# Designing an antibody against a Vibrionaceae ABM domain

The target is an ABM domain-containing protein from Vibrionaceae, and the sequence shown may be just one domain of it. The site is a mostly helical surface mixing hydrophobic, polar and acidic residues.

Target: MLSVVAFITPKSEFYAECKQKAEGILTATRGEAGCLRFELYENKAKDQLILVENWVDQAALDEHYSQPYITPIFEFYKTALTQEPQIHKMINVEG

Starting antibody Fv: VH: QVQLQESGPGLVKPSETLSLTCTVSGSSLSKYLFHWVRQPPGKGLEGLGVIGILGSTAYNSALMSRVTISKDNSKSQVSLKMSSLTAADTAVYYCARLDTKTLKEVWGQGTTVTVSS VL: DIQMTQSPSSLSASLGDRVTISCSASQGIHGFVNWYQQKPDGTVKLLIYYATKLQSGVPSRFSGSGSGTDYTLTISSLQPEDIATYYCQQFLIAPYTFGGGTKLEIK

Backbone model:
């Protein structure tokens, strides 16, 4: 299982549109066979979007990035974010 | 110059299985999504299903029990199989390649399949 | 599967007319819609992708618009070579589904 958290920091004038574009892919992404979790959050200040994701493996995540619906979102984000998305692959720290 | 060419039997009997091949020239298969589309005489385009870059498939729900899409990277071929044919499956069958990074598509010229006894 | 309802099913217009074709999705598709032209010889070409973006080599008289469930293809000034059948298609959720088509004829 591959666990991922992604931080998306829009420019303030593009926050609503960045959020709307991420919302637009939630159902399609959750329908992918290799998607175990795909949840969109925003922080309380409403200046950062956060995706929490679980994928069966790296191939499943690669398949997700190959979807045609991803391309227009990433094109928009190239100009709409203050920095590139911060993507972290994570390992569970068991108690 | 990428070209897609559909091939298969022109005439098939009811209850048999249709096998079509889409041969891709001028490109590998490995970075592209492929889909099959058909068009019955005098009717519109109907998507049959897709095969993703890594081989995952999704099929038209009305047809999914009868349709299988596969690919063979070594032969540069994408295949469609459809079982339990009826006259309603008479159509022109197209294959299409989608570049998911540019959203550019290339379509084949189609192959006519007639289902008749 | 997402259903795409296209109207009208056929249309007759004069050269130079502005033509509009509508497409409605059974759920919000967030602009993930393409428009295709099928010439009488059966050749299928992509005209508009992602609701509004013009494919290279497509004349600027073609345009797309819409949001949510409702999308429109417009030909600003009809030309003789535009005799064709036009289809919308959603590409948000596989399998990608088409509208029923609009057959365009010149008076």
């Amino acid at each position: 299982m591959l666990s991922v958290v992604a931080f998306i920091t829009p420019k303030s004038e593009f926050y609503a549109e960045c959020k709307q574009k991420a919302e637009g892919i939630l159902t399609a992404t959750r329908g992918e066979a290799g998607c175990l979790r795909f949840e969109l959050y925003e922080n309380k200040a409403k200046d950062q979007l956060i995706l929490v994701e679980n994928w069966v493996d790296q191939a499943a995540l690669d398949e997700h990035y190959s979807q045609p619906y991803i391309t227009p979102i990433f094109e928009f984000y190239k100009t709409a974010l203050t920095q590139e998305p911060q993507i972290h692959k994570m390992i569970n720290v068991e108690g | 110059q990428v070209q897609l060419q559909e091939s298969g039997p022109g005439l098939v009997k009811p209850s048999e299985t249709l096998s079509l091949t889409c041969t891709v020239s001028g490109s590998s298969l490995s970075k592209y999504l492929f889909h099959w589309v058909r068009q019955p005489p005098g009717k519109g385009l109907e998507g049959l299903g897709v095969i993703g870059i890594l081989g995952s498939t999704a099929y038209n729900s009305a047809l999914m029990s009868r349709v299988t899409i596969s690919k063979d990277n070594s032969k540069s071929q994408v295949s469609l199989k459809m079982s339990s044919l009826t006259a309603a499956d008479t159509a022109v069958y197209y294959c299409a390649r989608l570049d998911t990074k540019t959203l550019k598509e290339v379509w084949g010229q189609g192959t006519t399949v007639t289902v008749s006894s | 599967d997402i259903q795409m309802t296209q109207s009208p099913s056929s249309l007759s217009a004069s050269l130079g007319d502005r033509v509009t074709i509508s497409c409605s999705a059974s759920q919000g598709i967030h602009g993930f819609v393409n428009w295709y032209q099928q010439k009488p010889d059966g050749t299928v070409k992509l005209l508009i992708y992602y609701a509004t973006k013009l494919q290279s080599g497509v004349p600027s008289r073609f345009s797309g618009s819409g949001s949510g469930t409702d999308y429109t293809l417009t030909i600003s000034s009809l030309q003789p070579e535009d005799i064709a059948t036009y289809y919308c298609q959603q590409f948000l959720i596989a399998p990608y589904t088409f509208g029923g088509g609009t057959k365009l004829e010149i008076k």

Binder residues are marked HC (heavy chain) or LC (light chain) and numbered sequentially along each chain. Structures and judgments of binding alike come from computation, not measurement. Each step is made on the best design so far and compared with it.

## Step 1: HC S56A

Does alanine suit this CDR-H2 position?

Result: The substitution is predicted to be neutral and is not kept. HC Ser56 hydrogen-bonds to target Glu63, whereas alanine only rests against it. HC Lys101 also loses its bond to the target Tyr65 backbone, so neither bond appears essential.

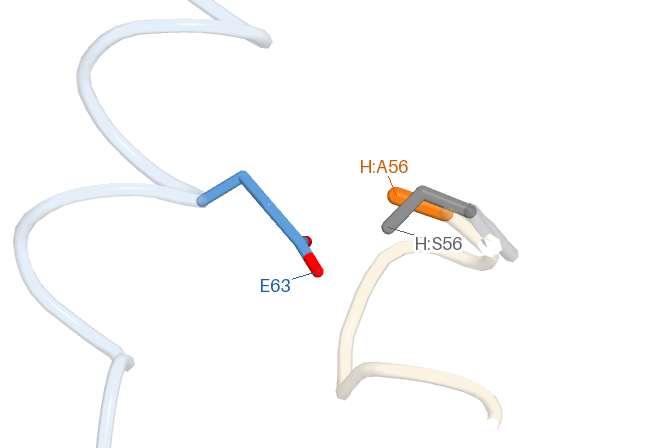
HC S56A beside target Glu63, with the old side chain gray, the new one orange and target residues blue. Only one of the repeated predictions is pictured each time, with dashes for its possible hydrogen bonds; the text counts only contacts that most of the models share.

## Step 2: LC F32W/Y96E

What follows from a larger ring in CDR-L1 and an acid in CDR-L3?

Result: The pair is expected to reduce affinity sharply. LC Phe32 lay against target Ile25, Tyr69 and Ile73, and LC Tyr96 against target Pro68; the variant has no reliable placement. Crowding or a charge beside proline could be responsible.

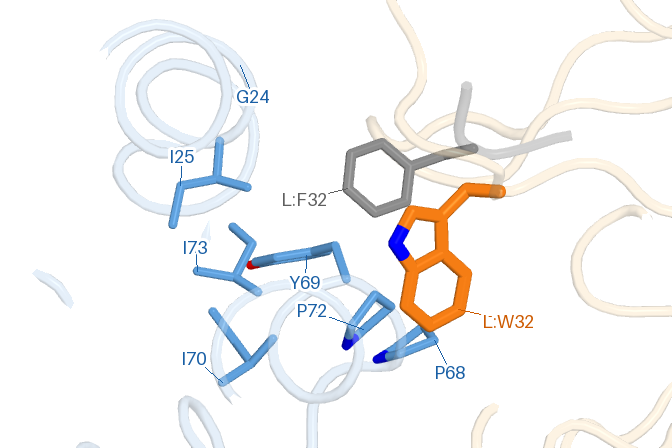
LC F32W near target Ile25, Tyr69 and Ile73.

## Step 3: LC I93V/Y96F

Can CDR-L3 spare a carbon and a hydroxyl?

Result: This variant is predicted to bind far worse. LC Ile93 touched target Ala28 and LC Tyr96 touched target Pro68, but the new binding mode is uncertain. Those contacts do not explain why such conservative substitutions cost so much, or which is responsible.

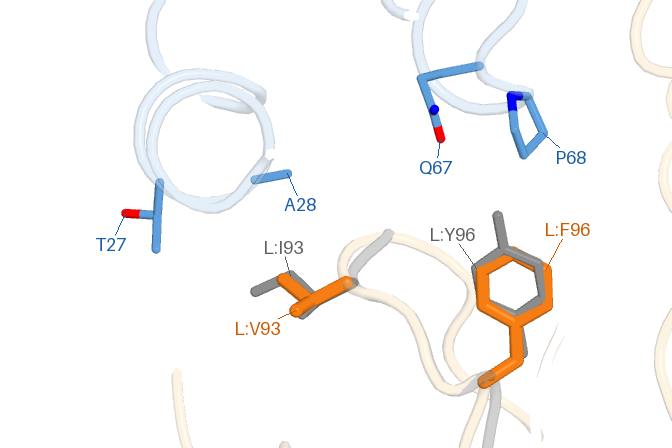
LC I93V/Y96F near target Ala28 and Pro68.

## Step 4: HC K101Y

How does an aromatic ring fare in CDR-H3?

Result: It is predicted to be strongly deleterious. HC Lys101 bonded to the target Tyr65 backbone, while the tyrosine variant cannot be placed with confidence. Step 1 lost that bond harmlessly, so the ring's bulk or the missing charge is a likelier cause.

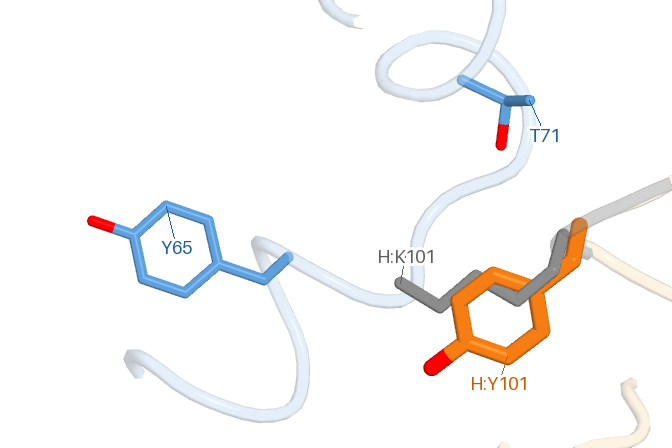
HC K101Y near target Tyr65 and Thr71.

## Step 5: HC I53L

Does moving a side-chain branch in CDR-H2 matter?

Result: The predicted effect is neutral, and the starting design remains. Leucine meets target Ser66 just as isoleucine does. Other changes, including a lost hydrogen bond between LC Tyr50 and target Lys21, have little net effect.

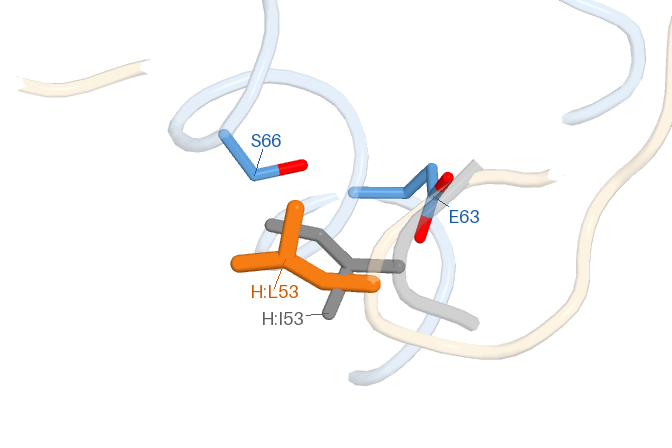
HC I53L near target Glu63 and Ser66.

## Step 6: LC H30E

What happens when glutamate replaces histidine in CDR-L1?

Result: The variant outperforms in silico and becomes the best design so far. LC Glu30 keeps histidine's contact with target Gly24 and adds a hydrogen bond to target Gln20, whose amide is a good donor for a carboxylate. That bond plausibly explains the gain. Nearby, LC Ile93 reaches target Thr27, and LC Phe32 leaves target Ile25 and Ile73.

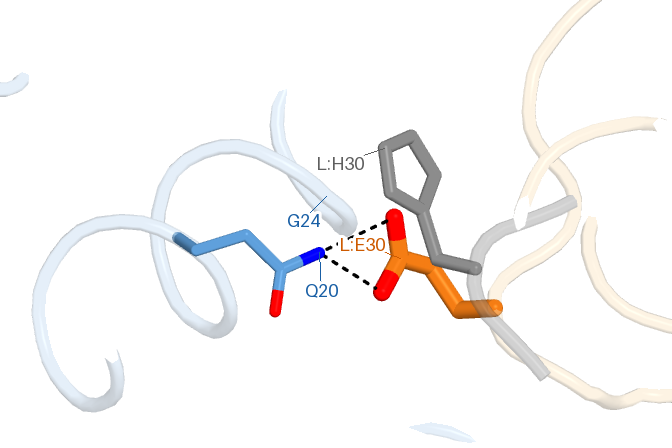
LC H30E beside target Gln20 and Gly24.

## Step 7: LC F32E

How does a second glutamate in this loop fare?

Result: It is predicted to destabilize the complex severely. LC Phe32 covered target Tyr69 and Pro72, and no dependable arrangement emerges without it. A carboxylate probably makes a poor partner for these largely nonpolar rings.

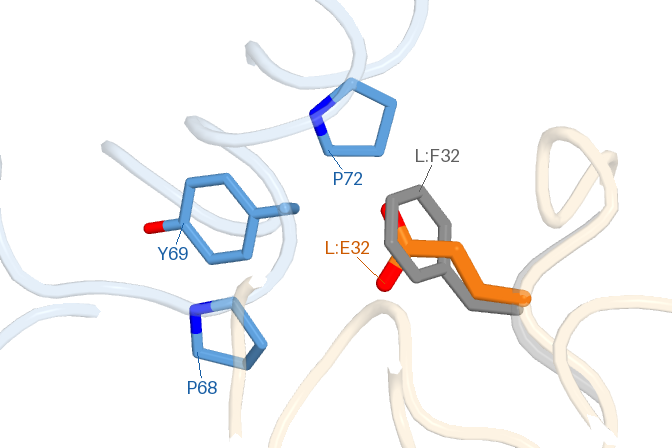
LC F32E overlaid on the earlier design's pose, near target Tyr69 and Pro72.

## Step 8: LC L92S

Is a small polar residue suitable here in CDR-L3?

Result: Predicted binding is much worse. LC Leu92 nestled against target Ala28 and Tyr69, whereas the serine variant's position is unresolved. Serine likely offers too little hydrophobic surface to fill that space.

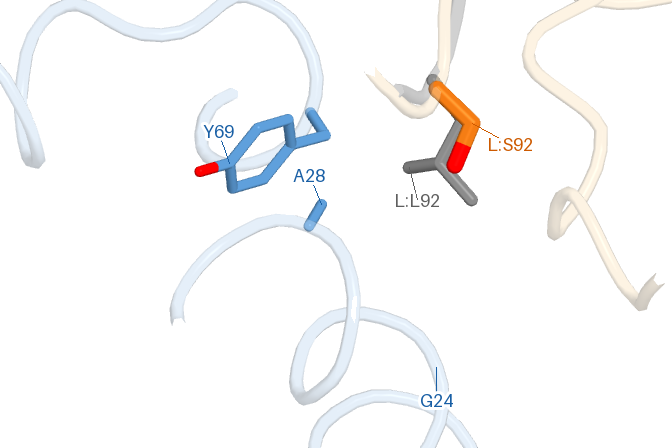
LC L92S near target Ala28 and Tyr69.

## Step 9: HC I53V

What does shortening this CDR-H2 side chain do?

Result: It is expected to enhance affinity and is carried forward. Valine still touches target Ser66, and the backbones of HC Val53, Gly55 and Ser56 now hydrogen-bond to target Glu63. The smaller residue may let the loop settle around the carboxylate, which neither isoleucine nor leucine achieved.

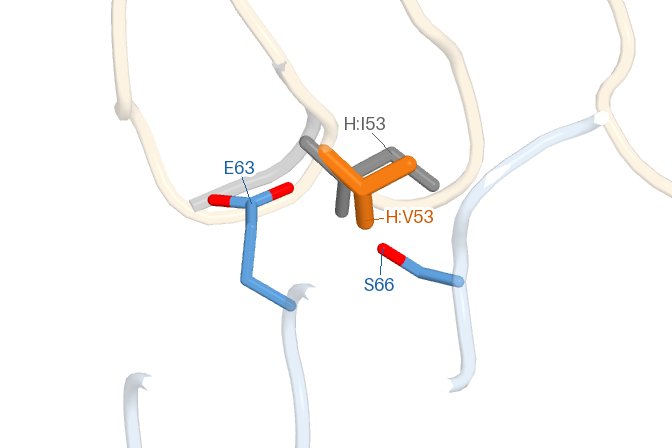
HC I53V beside target Glu63 and Ser66.

## Step 10: LC E30S

Can serine stand in for the CDR-L1 glutamate?

Result: The variant underperforms badly in silico. LC Ser30 only grazes target Gly24 and loses the bond to target Gln20, presumably because it is too short. The HC Ser56 backbone bond to target Glu63 also disappears.

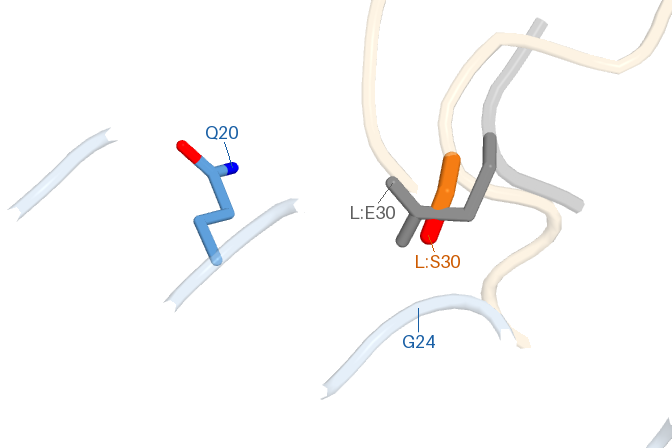
LC E30S near target Gln20 and Gly24.

## Step 11: HC L54D

How does aspartate fare in CDR-H2?

Result: A large loss of affinity is expected. HC Leu54 lay against target Asp62 and Glu63, with its backbone bonded to the latter. The variant has no trustworthy pose, but repulsion among neighboring carboxylates is a reasonable inference.

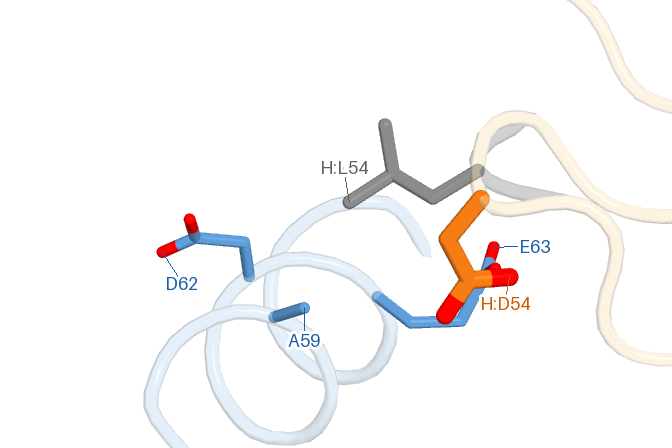
HC L54D overlaid on the earlier design's pose, near target Asp62 and Glu63.

## Step 12: HC L54V/LC Q27N

What if both chains receive a shorter side chain?

Result: The pair is predicted to be beneficial, and both substitutions are kept. HC Val54 preserves leucine's contacts and restores one with target Ala59. LC Gln27 only brushed target Thr27, and asparagine makes no lasting contact. Valine's fit is a plausible explanation, but neither substitution is tested alone.

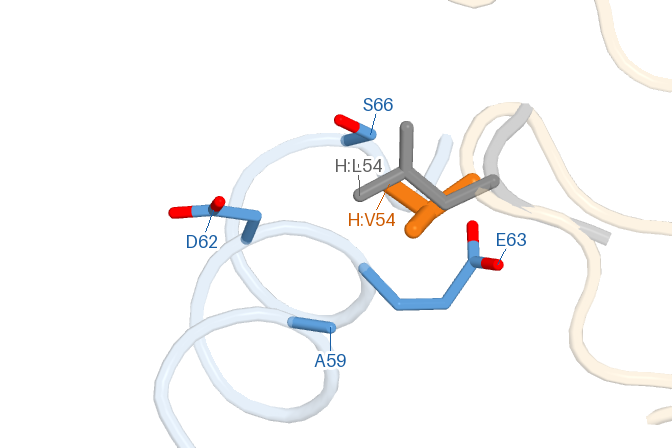
HC L54V beside target Ala59, Asp62 and Glu63.

## Step 13: LC Q55D

Does an acid in CDR-L2 make a difference?

Result: It is predicted to be neutral and is not adopted. Neither side chain consistently touches the target. HC Thr100 loses its bond to the target Ser66 backbone at no evident cost.

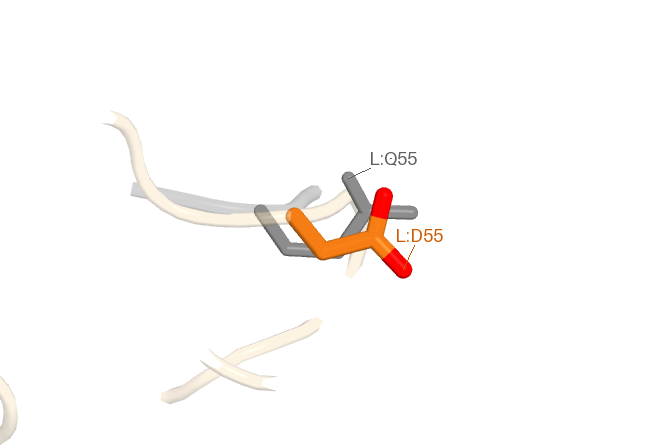
LC Q55D, with no target residue close enough to be drawn.

## Step 14: HC L103E/LC F91G

What follows from substituting both CDR3 loops together?

Result: The complex is predicted to be greatly destabilized. HC Leu103 and LC Phe91 both pressed against target Pro68, and the variant's placement is uncertain. Glutamate brings charge and glycine removes a ring, so either could spoil the proline's hydrophobic surroundings.

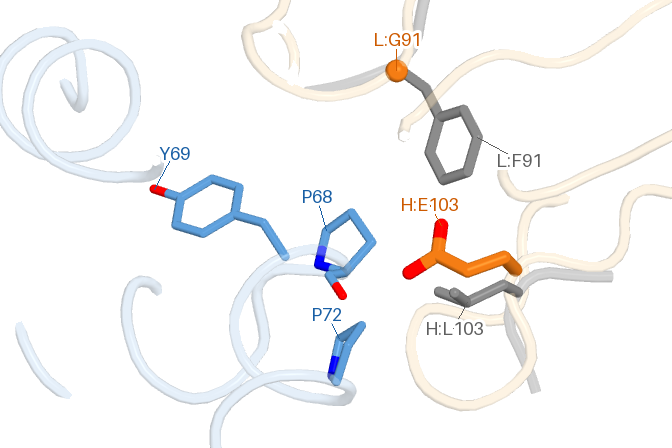
HC L103E/LC F91G overlaid on the earlier design's pose, near target Pro68.

## Step 15: HC S56A

How does alanine behave now that its CDR-H2 neighbors have changed?

Result: Predicted binding is about the same, so serine stays. The hydroxyl's bond to target Glu63 goes, but the backbone bond and packing remain, and apparently suffice.

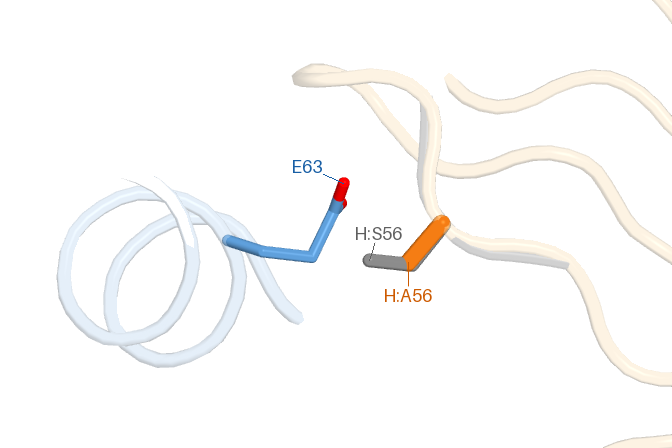
HC S56A beside target Glu63.

## Step 16: HC S56A/E105D

What if that alanine comes with a shorter acid in CDR-H3?

Result: The combination is predicted to be highly deleterious. HC Ala56 meets target Glu63 as in step 15, which implicates E105D, alone or in combination. Neither acid at HC position 105 steadily touches the target, so the contacts leave the loss unexplained.

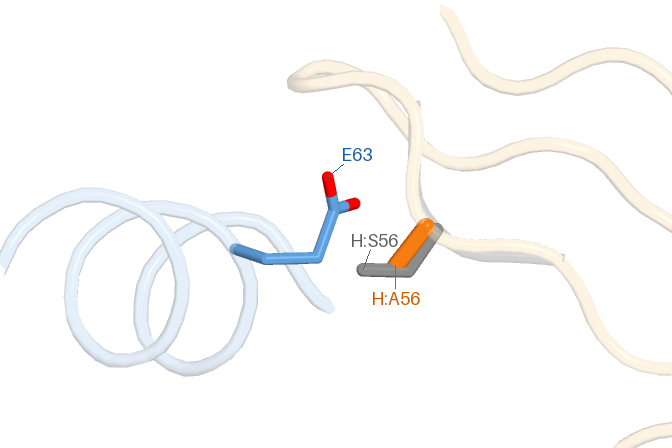
HC S56A near target Glu63.

## Step 17: LC Y50R/Y96S

Can arginine and serine replace these light-chain tyrosines?

Result: The design is predicted to bind much worse. LC Arg50 retains tyrosine's contact with target Pro72, while LC Ser96 gives up a marginal one with target Pro68. HC Thr100 again loses its bond to target Ser66. These modest changes do not clearly account for the drop.

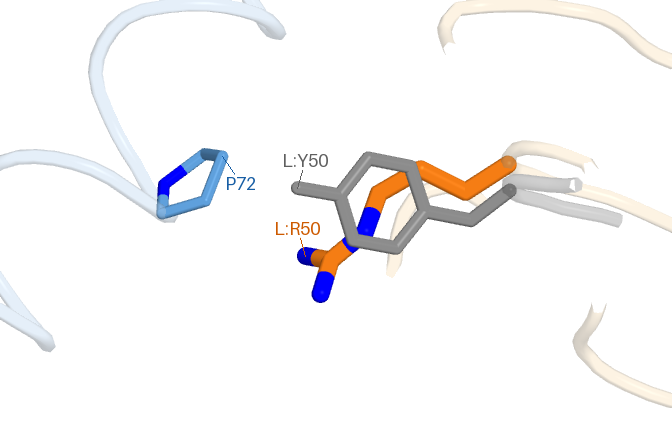
LC Y50R beside target Pro72.

## The best design

The design from step 12, carrying HC I53V/L54V and LC Q27N/H30E, is the best overall. It is predicted to bind far better than the start, with a confidently modelled interface.

Final Fv: VH: QVQLQESGPGLVKPSETLSLTCTVSGSSLSKYLFHWVRQPPGKGLEGLGVIGVVGSTAYNSALMSRVTISKDNSKSQVSLKMSSLTAADTAVYYCARLDTKTLKEVWGQGTTVTVSS VL: DIQMTQSPSSLSASLGDRVTISCSASNGIEGFVNWYQQKPDGTVKLLIYYATKLQSGVPSRFSGSGSGTDYTLTISSLQPEDIATYYCQQFLIAPYTFGGGTKLEIK

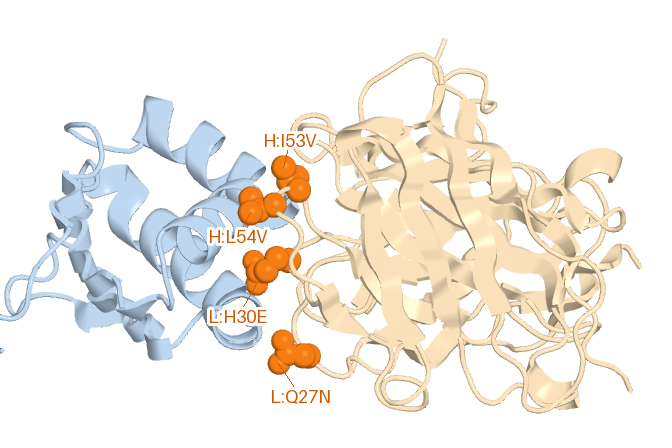
The final complex, with the target pale blue, the binder pale orange and side chains that differ from the start as orange spheres.

## What this target wants

The predictions favor hydrophobic cover for target Pro68, Tyr69 and Pro72. HC Leu98, HC Thr100, HC Leu103 and LC Phe91 surround the first, while LC Phe32, Tyr50 and Leu92 cover the others. LC Ile93 extends this surface to target Thr27 and Ala28.

At target Glu63, they favor backbone hydrogen bonds from CDR-H2, with compact nonpolar valines at HC positions 53 and 54; the HC Ser56 hydroxyl is optional. At target Gln20, they favor a hydrogen-bond acceptor with enough reach, such as LC Glu30.

They disfavor acids at HC position 54 and LC position 32, serine at LC positions 30 and 92, and tyrosine at HC position 101. HC Glu105 and LC Tyr96 are prudent to retain despite little direct contact: every variant altering either fares far worse in silico, though each also carries another substitution.